Tuning a minibinder against a biotin carrier protein

The target is the biotin carboxyl carrier protein subunit of acetyl-CoA carboxylase from Candidatus Verstraetearchaeota, or possibly one domain of it: MLSPITTVRSTTTATPVSTPTGVSGIPGSTTEVGGVIKAAMPGTVMSIKVKVGDVVKEGDVVLTLETMKMENPIKANKGGKIKEIKVQPGKFVNVGDPLIVIE

The starting design is a helical, 78-residue minibinder: SSDDDDFDDEEFRRELESLVREFRREIPGGSLSDLVMYFFDQYAENPGSRIYRRLYRFYQKNEDKFKEFLEELLARYQ

Modelled complex:
Amino acid sequence: MLSPITTVRSTTTATPVSTPTGVSGIPGSTTEVGGVIKAAMPGTVMSIKVKVGDVVKEGDVVLTLETMKMENPIKANKGGKIKEIKVQPGKFVNVGDPLIVIE
Amino acid sequence: SSDDDDFDDEEFRRELESLVREFRREIPGGSLSDLVMYFFDQYAENPGSRIYRRLYRFYQKNEDKFKEFLEELLARYQ
């Protein structure tokens, strides 16, 4: 009379594999999300610190806006080459308006 | 005319103070310009937030007073 050990023996194989957060490398990804610098606040463009063809790094100041009588530096959100500058000094912009394209 | 917001002033004040305290935690030594950018970033990330909508309306209504108010809070919560 065998007392079968009905204990489940294969209990440890379903290890949940934590996928690293691979935000970059998404198939069919667009390059626009990180490549367009948008106005962080409403204001008037005071000065533009770069020109088309310049290479910048993340965090480099690319232009300044006047908002609430303060000069607010707008910084590159990624490194790359300036592809297009969509604004000029004296132009009014609103939150989310595209300012500069980096490729 | 009356505000369209159902937000009383004390709740608004408490939420604004909470925003500044959180800013101080995340960006120690941040300037007023940094705080203003932080606010607009939070507003953009939370489009349904009544707090950030009311803050934005305050900004639109009187930029100088909004700036002065933020300066006061920033100095208070060093």

The target site combines strand residues Thr67, Met70, Asn72, Pro73 and Ile74 with loop residues Ala40, Met41, Pro42, Met68, Lys69 and Val95. All structures and binding outcomes here are computed, not measured. Each variant is compared with the baseline, the best design so far.

In the binder's fourth helix, Glu63 rests against target Met68 and Asp64 forms a salt bridge with target Lys69. Do E63D and D64S bring stronger binding than the baseline's? Prediction: no, binding weakens. No reliable bound pose emerges. Serine cannot keep the salt bridge, and the shorter aspartate may fall short of Met68.

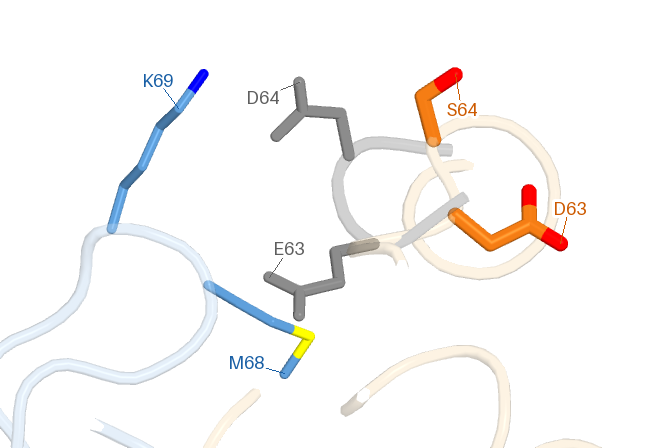
E63D and D64S overlaid near target Met68 and Lys69, with old side chains gray, new ones orange and target residues blue. Only one of the repeated predictions is pictured each time, with dashes for its possible hydrogen bonds; a bond that most other predictions lack is treated as absent in the text.

Binder Phe40, in the second helix, touches target Met41, Pro42 and Val95, while binder Phe66 meets target Met68. Would F40Y with F66A be a gain or a loss? Prediction: a loss. The binder's placement becomes uncertain. Tyrosine's hydroxyl may suit that nonpolar patch poorly, though removing the Phe66 ring could also matter.

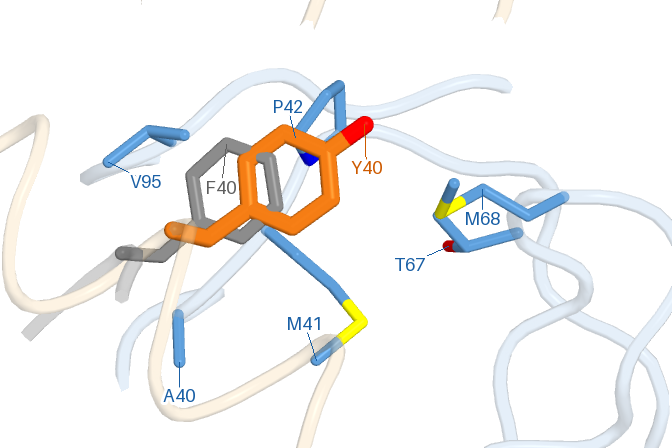
F40Y with target Ala40, Met41, Pro42, Thr67, Met68 and Val95.

Binder Ser33 hydrogen-bonds to target Asn72, Asp64 pairs with target Lys69, and Lys67 lies against target Met68 and Met70. Is combining S33R, D64V and K67Y beneficial, detrimental or neutral? Prediction: detrimental. There is no dependable pose to inspect, but valine gives up the charge pair, and arginine may crowd the space serine occupies.

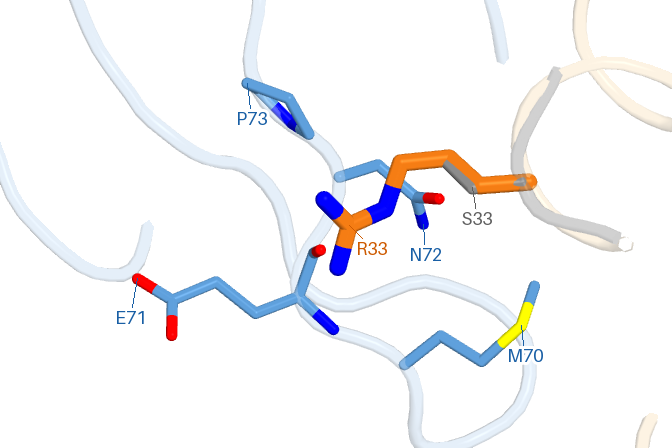
S33R overlaid near target Met70, Glu71, Asn72 and Pro73.

Binder Met37 and Phe40 both contact target Met41, and Asp64 supplies the salt bridge. Do M37L, F40I and D64F strengthen binding? Prediction: no, it weakens. The modelled complex is unreliable. Branched side chains may fit Met41 less well, and the charge opposite target Lys69 is gone.

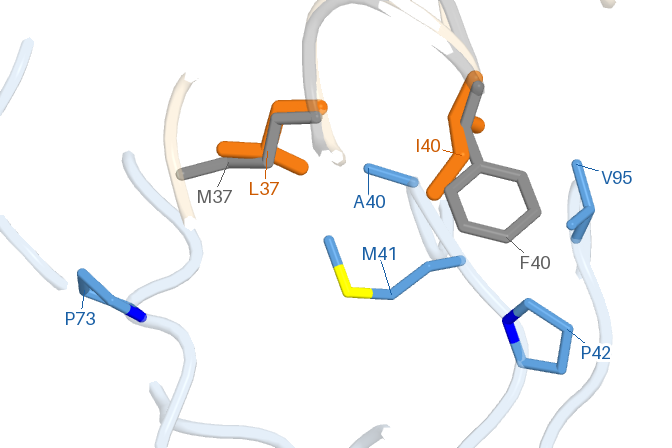
F40I and M37L overlaid near target Ala40, Met41, Pro42, Pro73 and Val95.

Between them, binder Phe40 and Lys67 touch all three methionines of the site. Would F40Y with K67N be a gain or a loss? Prediction: a loss. No clear pose results. The added hydroxyl is again a suspect, as is trading lysine's long hydrocarbon stem for a short polar side chain.

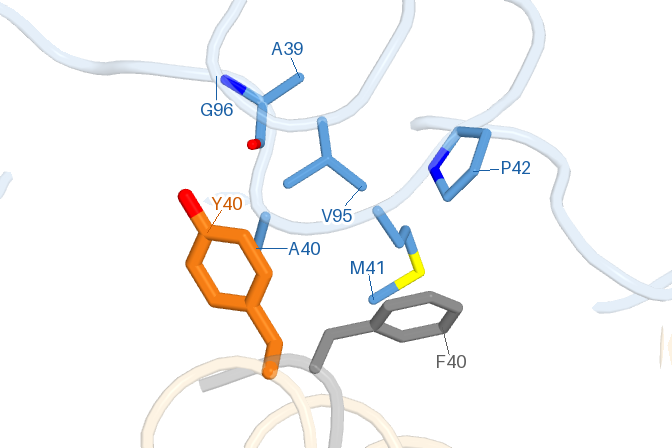
F40Y overlaid near target Ala39, Ala40, Met41, Pro42, Val95 and Gly96.

Binder Glu63 and Phe66 both lean on target Met68. Is E63D with F66M beneficial, detrimental or neutral? Prediction: detrimental. The new contacts are uncertain, but a shorter acid and a flexible replacement for the ring may loosen the fit around Met68.

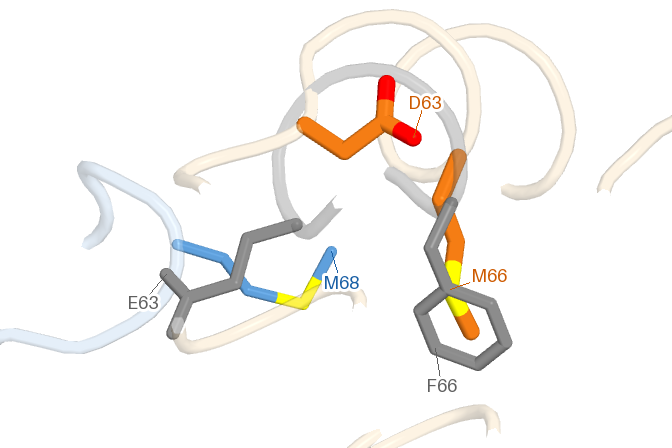
F66M and E63D with target Met68.

Binder Leu32 covers target Met70, and Glu63 touches target Met68. Do L32K and E63I improve binding? Prediction: no, binding weakens. The binder finds no convincing placement. Lysine puts a charge at a greasy contact, which may be costly, though the isoleucine could share the blame.

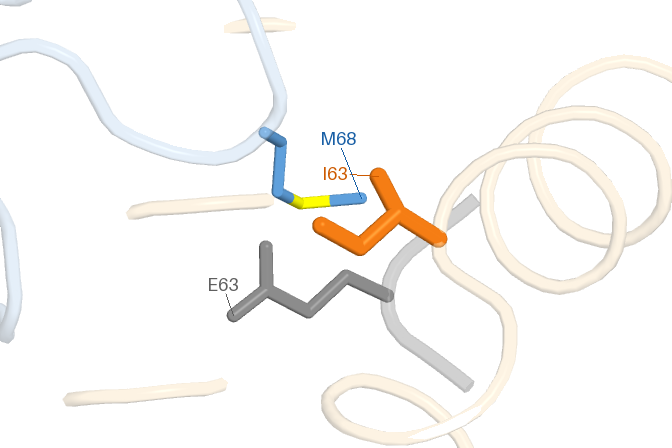
E63I with target Met68.

Binder Tyr59, in the third helix, contacts target Pro42, Thr67 and Met68, while Leu32 and Phe66 meet target Met70 and Met68 respectively. Would L32M, Y59F and F66H be a gain or a loss? Prediction: neither one, so the baseline stays.

Binder Met32 still covers target Met70, but Phe59 keeps only target Met68, which His66 merely grazes, and Lys67 loses target Met70. Meanwhile binder Asn62 gains hydrogen bonds to the backbone of target Met68 and Lys69, perhaps offsetting the lost packing.

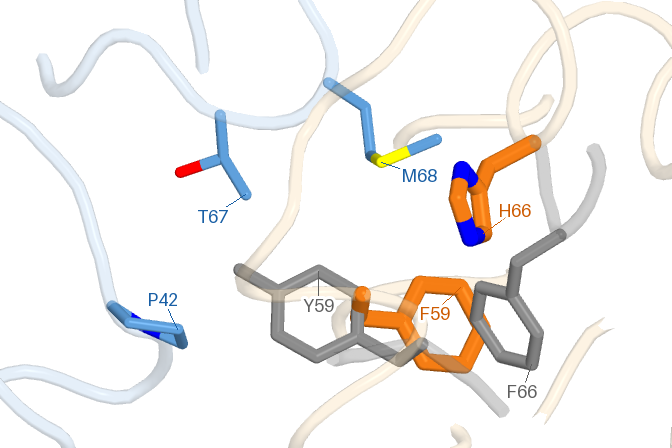
Y59F and F66H with target Pro42, Thr67 and Met68.

Binder Val36 sits against target Met41 and Met68, while binder loop residues Ser2 and Ile27 make no lasting target contact. Is combining S2P, I27R and V36S beneficial, detrimental or neutral? Prediction: beneficial, and this variant becomes the baseline.

Ser36 only brushes target Met41, Met68 and Met70, and the loop positions stay out of contact. A smaller side chain may give the methionines room, but no single substitution can take the credit.

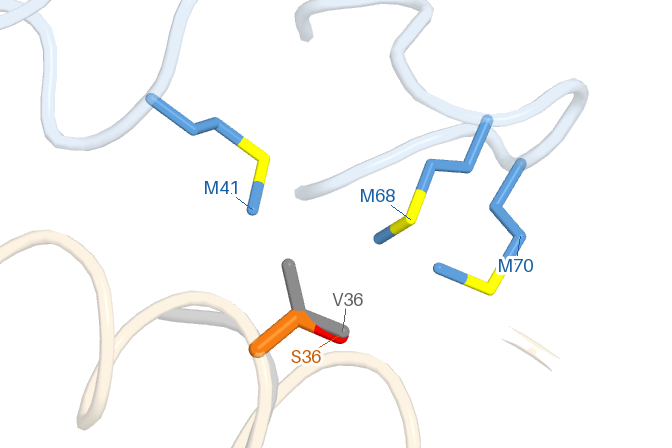
V36S overlaid near target Met41, Met68 and Met70.

Binder Leu32 and Phe66 still lie against target Met70 and Met68 respectively. Do L32F and F66V bring stronger binding than the new baseline's? Prediction: no, binding weakens greatly. No trustworthy pose remains. A rigid ring may be too bulky at position 32, and valine is a relatively poor helix former.

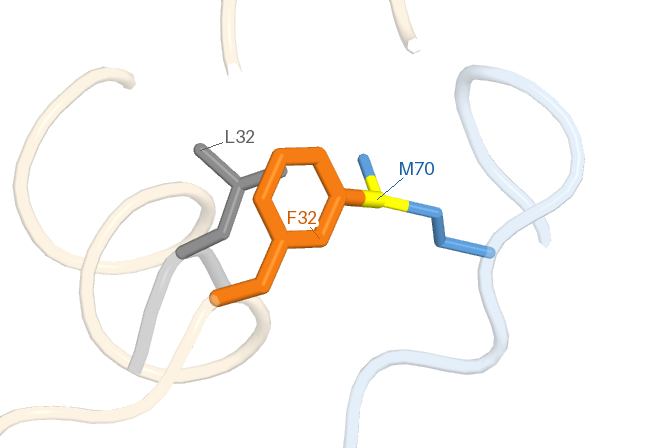
L32F with target Met70.

Binder Glu26 has no regular target partner, Leu32 covers target Met70, and Ala44 grazes target Val95. Would E26N, L32E and A44V be a gain or a loss? Prediction: a large loss. The binding mode is unresolved. As with lysine earlier, a charge beside Met70 is a plausible cause, though it is not tested alone.

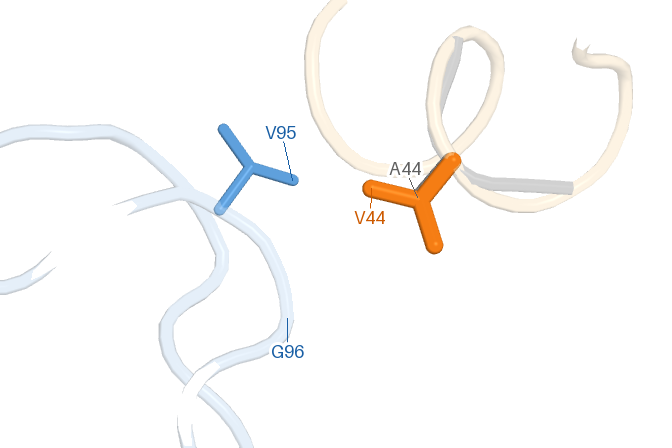
A44V overlaid near target Val95 and Gly96.

Neither binder Phe12, in the first helix, nor Tyr43, in the second, touches the target consistently. Is F12A with Y43W beneficial, detrimental or neutral? Prediction: strongly beneficial, and both substitutions join the baseline.

Trp43 now rests on target Val95, while Ala12 stays off the interface. Binder Glu63 gains a hydrogen bond to the backbone of target Met68, and Tyr59 loses target Thr67. The larger indole ring probably extends the nonpolar interface, although F12A may contribute indirectly.

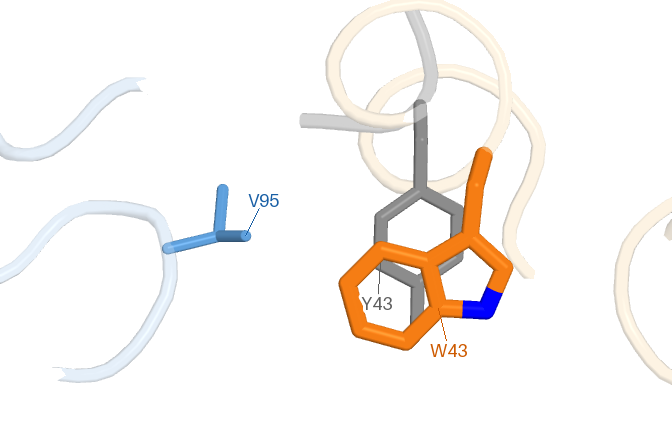
Y43W with target Val95.

Binder Asp8, in a loop, and Arg54, in the third helix, have no stable target contacts. Do D8S and R54L strengthen binding? Prediction: yes, stronger binding results, and both are carried forward. Neither new residue engages the target, so contacts do not explain the gain.

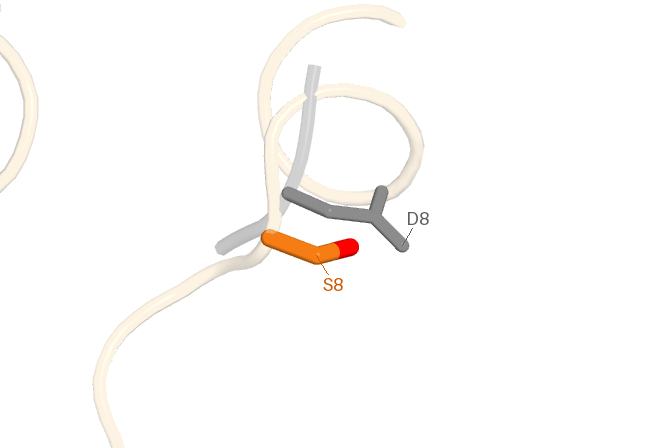
D8S, with no target residue nearby.

Binder Asp3, in a loop, and Glu17, in the first helix, also sit outside the interface. Would D3G with E17D be a gain or a loss? Prediction: a large loss. The replacements stay outside it too, leaving the cause unclear. Aspartate favors helices less than glutamate does, so the binder's fold might suffer.

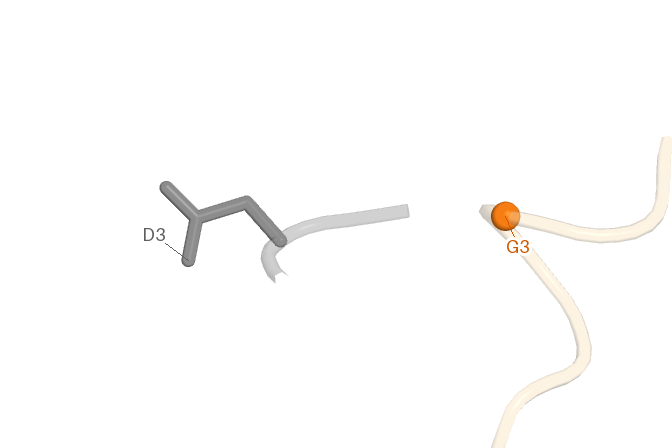
D3G overlaid, with no target residue nearby.

Binder Ser1, at the chain's start, and Glu10, in the first helix, lack lasting target contacts. Is S1G with E10A beneficial, detrimental or neutral? Prediction: detrimental. Neither position gains a partner, and the interface offers no explanation.

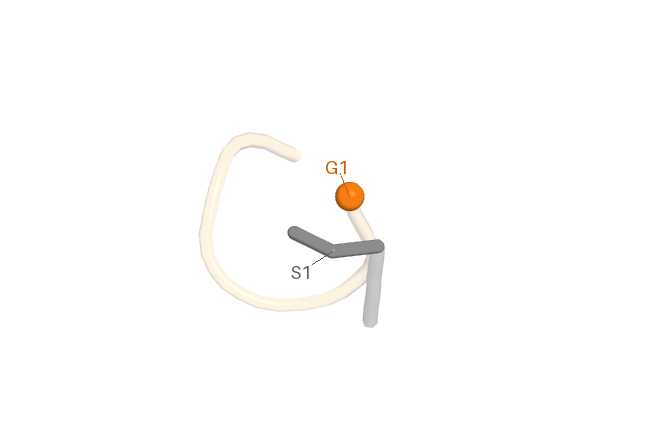
S1G, with no target residue nearby.

Binder Phe40 spans target Met41, Pro42 and Val95, while Glu63 both touches target Met68 and hydrogen-bonds to its backbone. Do F40L and E63N improve binding? Prediction: no, binding weakens sharply. The pose becomes unreliable. Leucine may cover the patch less fully, and asparagine may be too short to keep the hydrogen bond.

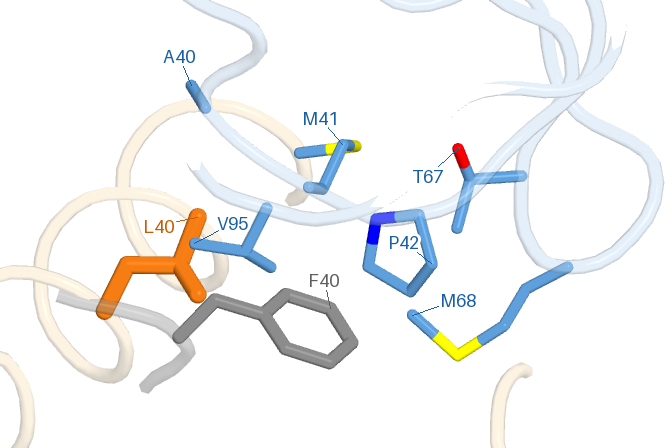
F40L overlaid near target Ala40, Met41, Pro42, Thr67, Met68 and Val95.

Binder Ser36 skims the site's three methionines, and Glu63 and Phe66 hold target Met68. Would S36D, E63M and F66M be a gain or a loss? Prediction: a large loss. No credible pose emerges. Aspartate probably buries a charge among methionines, and Met63 cannot reproduce glutamate's hydrogen bonding.

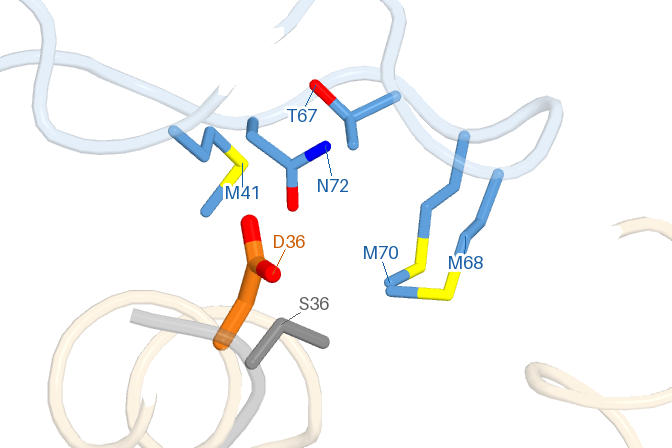
S36D overlaid near target Met41, Thr67, Met68, Met70 and Asn72.

The best design carries S2P, D8S, F12A, I27R, V36S, Y43W and R54L. It has a confidently modelled interface and is predicted to bind far better than the start: SPDDDDFSDEEARRELESLVREFRRERPGGSLSDLSMYFFDQWAENPGSRIYRLLYRFYQKNEDKFKEFLEELLARYQ

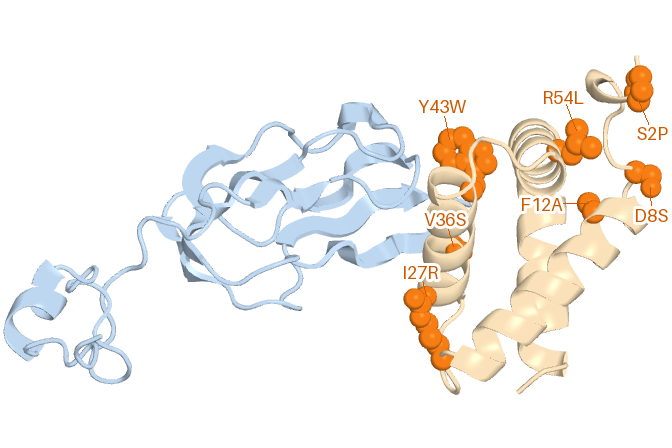
The final complex, with the target pale blue, the binder pale orange and side chains changed from the start as orange spheres.

The predictions favor nonpolar cover for this methionine-rich site. Binder position 32 takes leucine, or apparently methionine, against target Met70, and Met37 lies across target Ala40, Met41 and Asn72. Aromatics do much of the rest: Phe40 on target Met41, Pro42 and Val95, Trp43 on target Val95, Tyr59 on target Pro42 and Met68, and Phe66 on target Met68. A small, uncharged serine suits position 36.

The favored polar contacts are binder Ser33 to target Asn72, an acid at position 64 opposite target Lys69, and the long side chains of binder Glu63 and Lys67, which touch target Met68 and hydrogen-bond to its backbone.

The predictions argue against charges at binder positions 32 and 36, and against replacing Phe40, Glu63 or Asp64, though every variant bundles substitutions, so these are inferences. Positions outside the interface also deserve care, since changes there move predicted binding in both directions.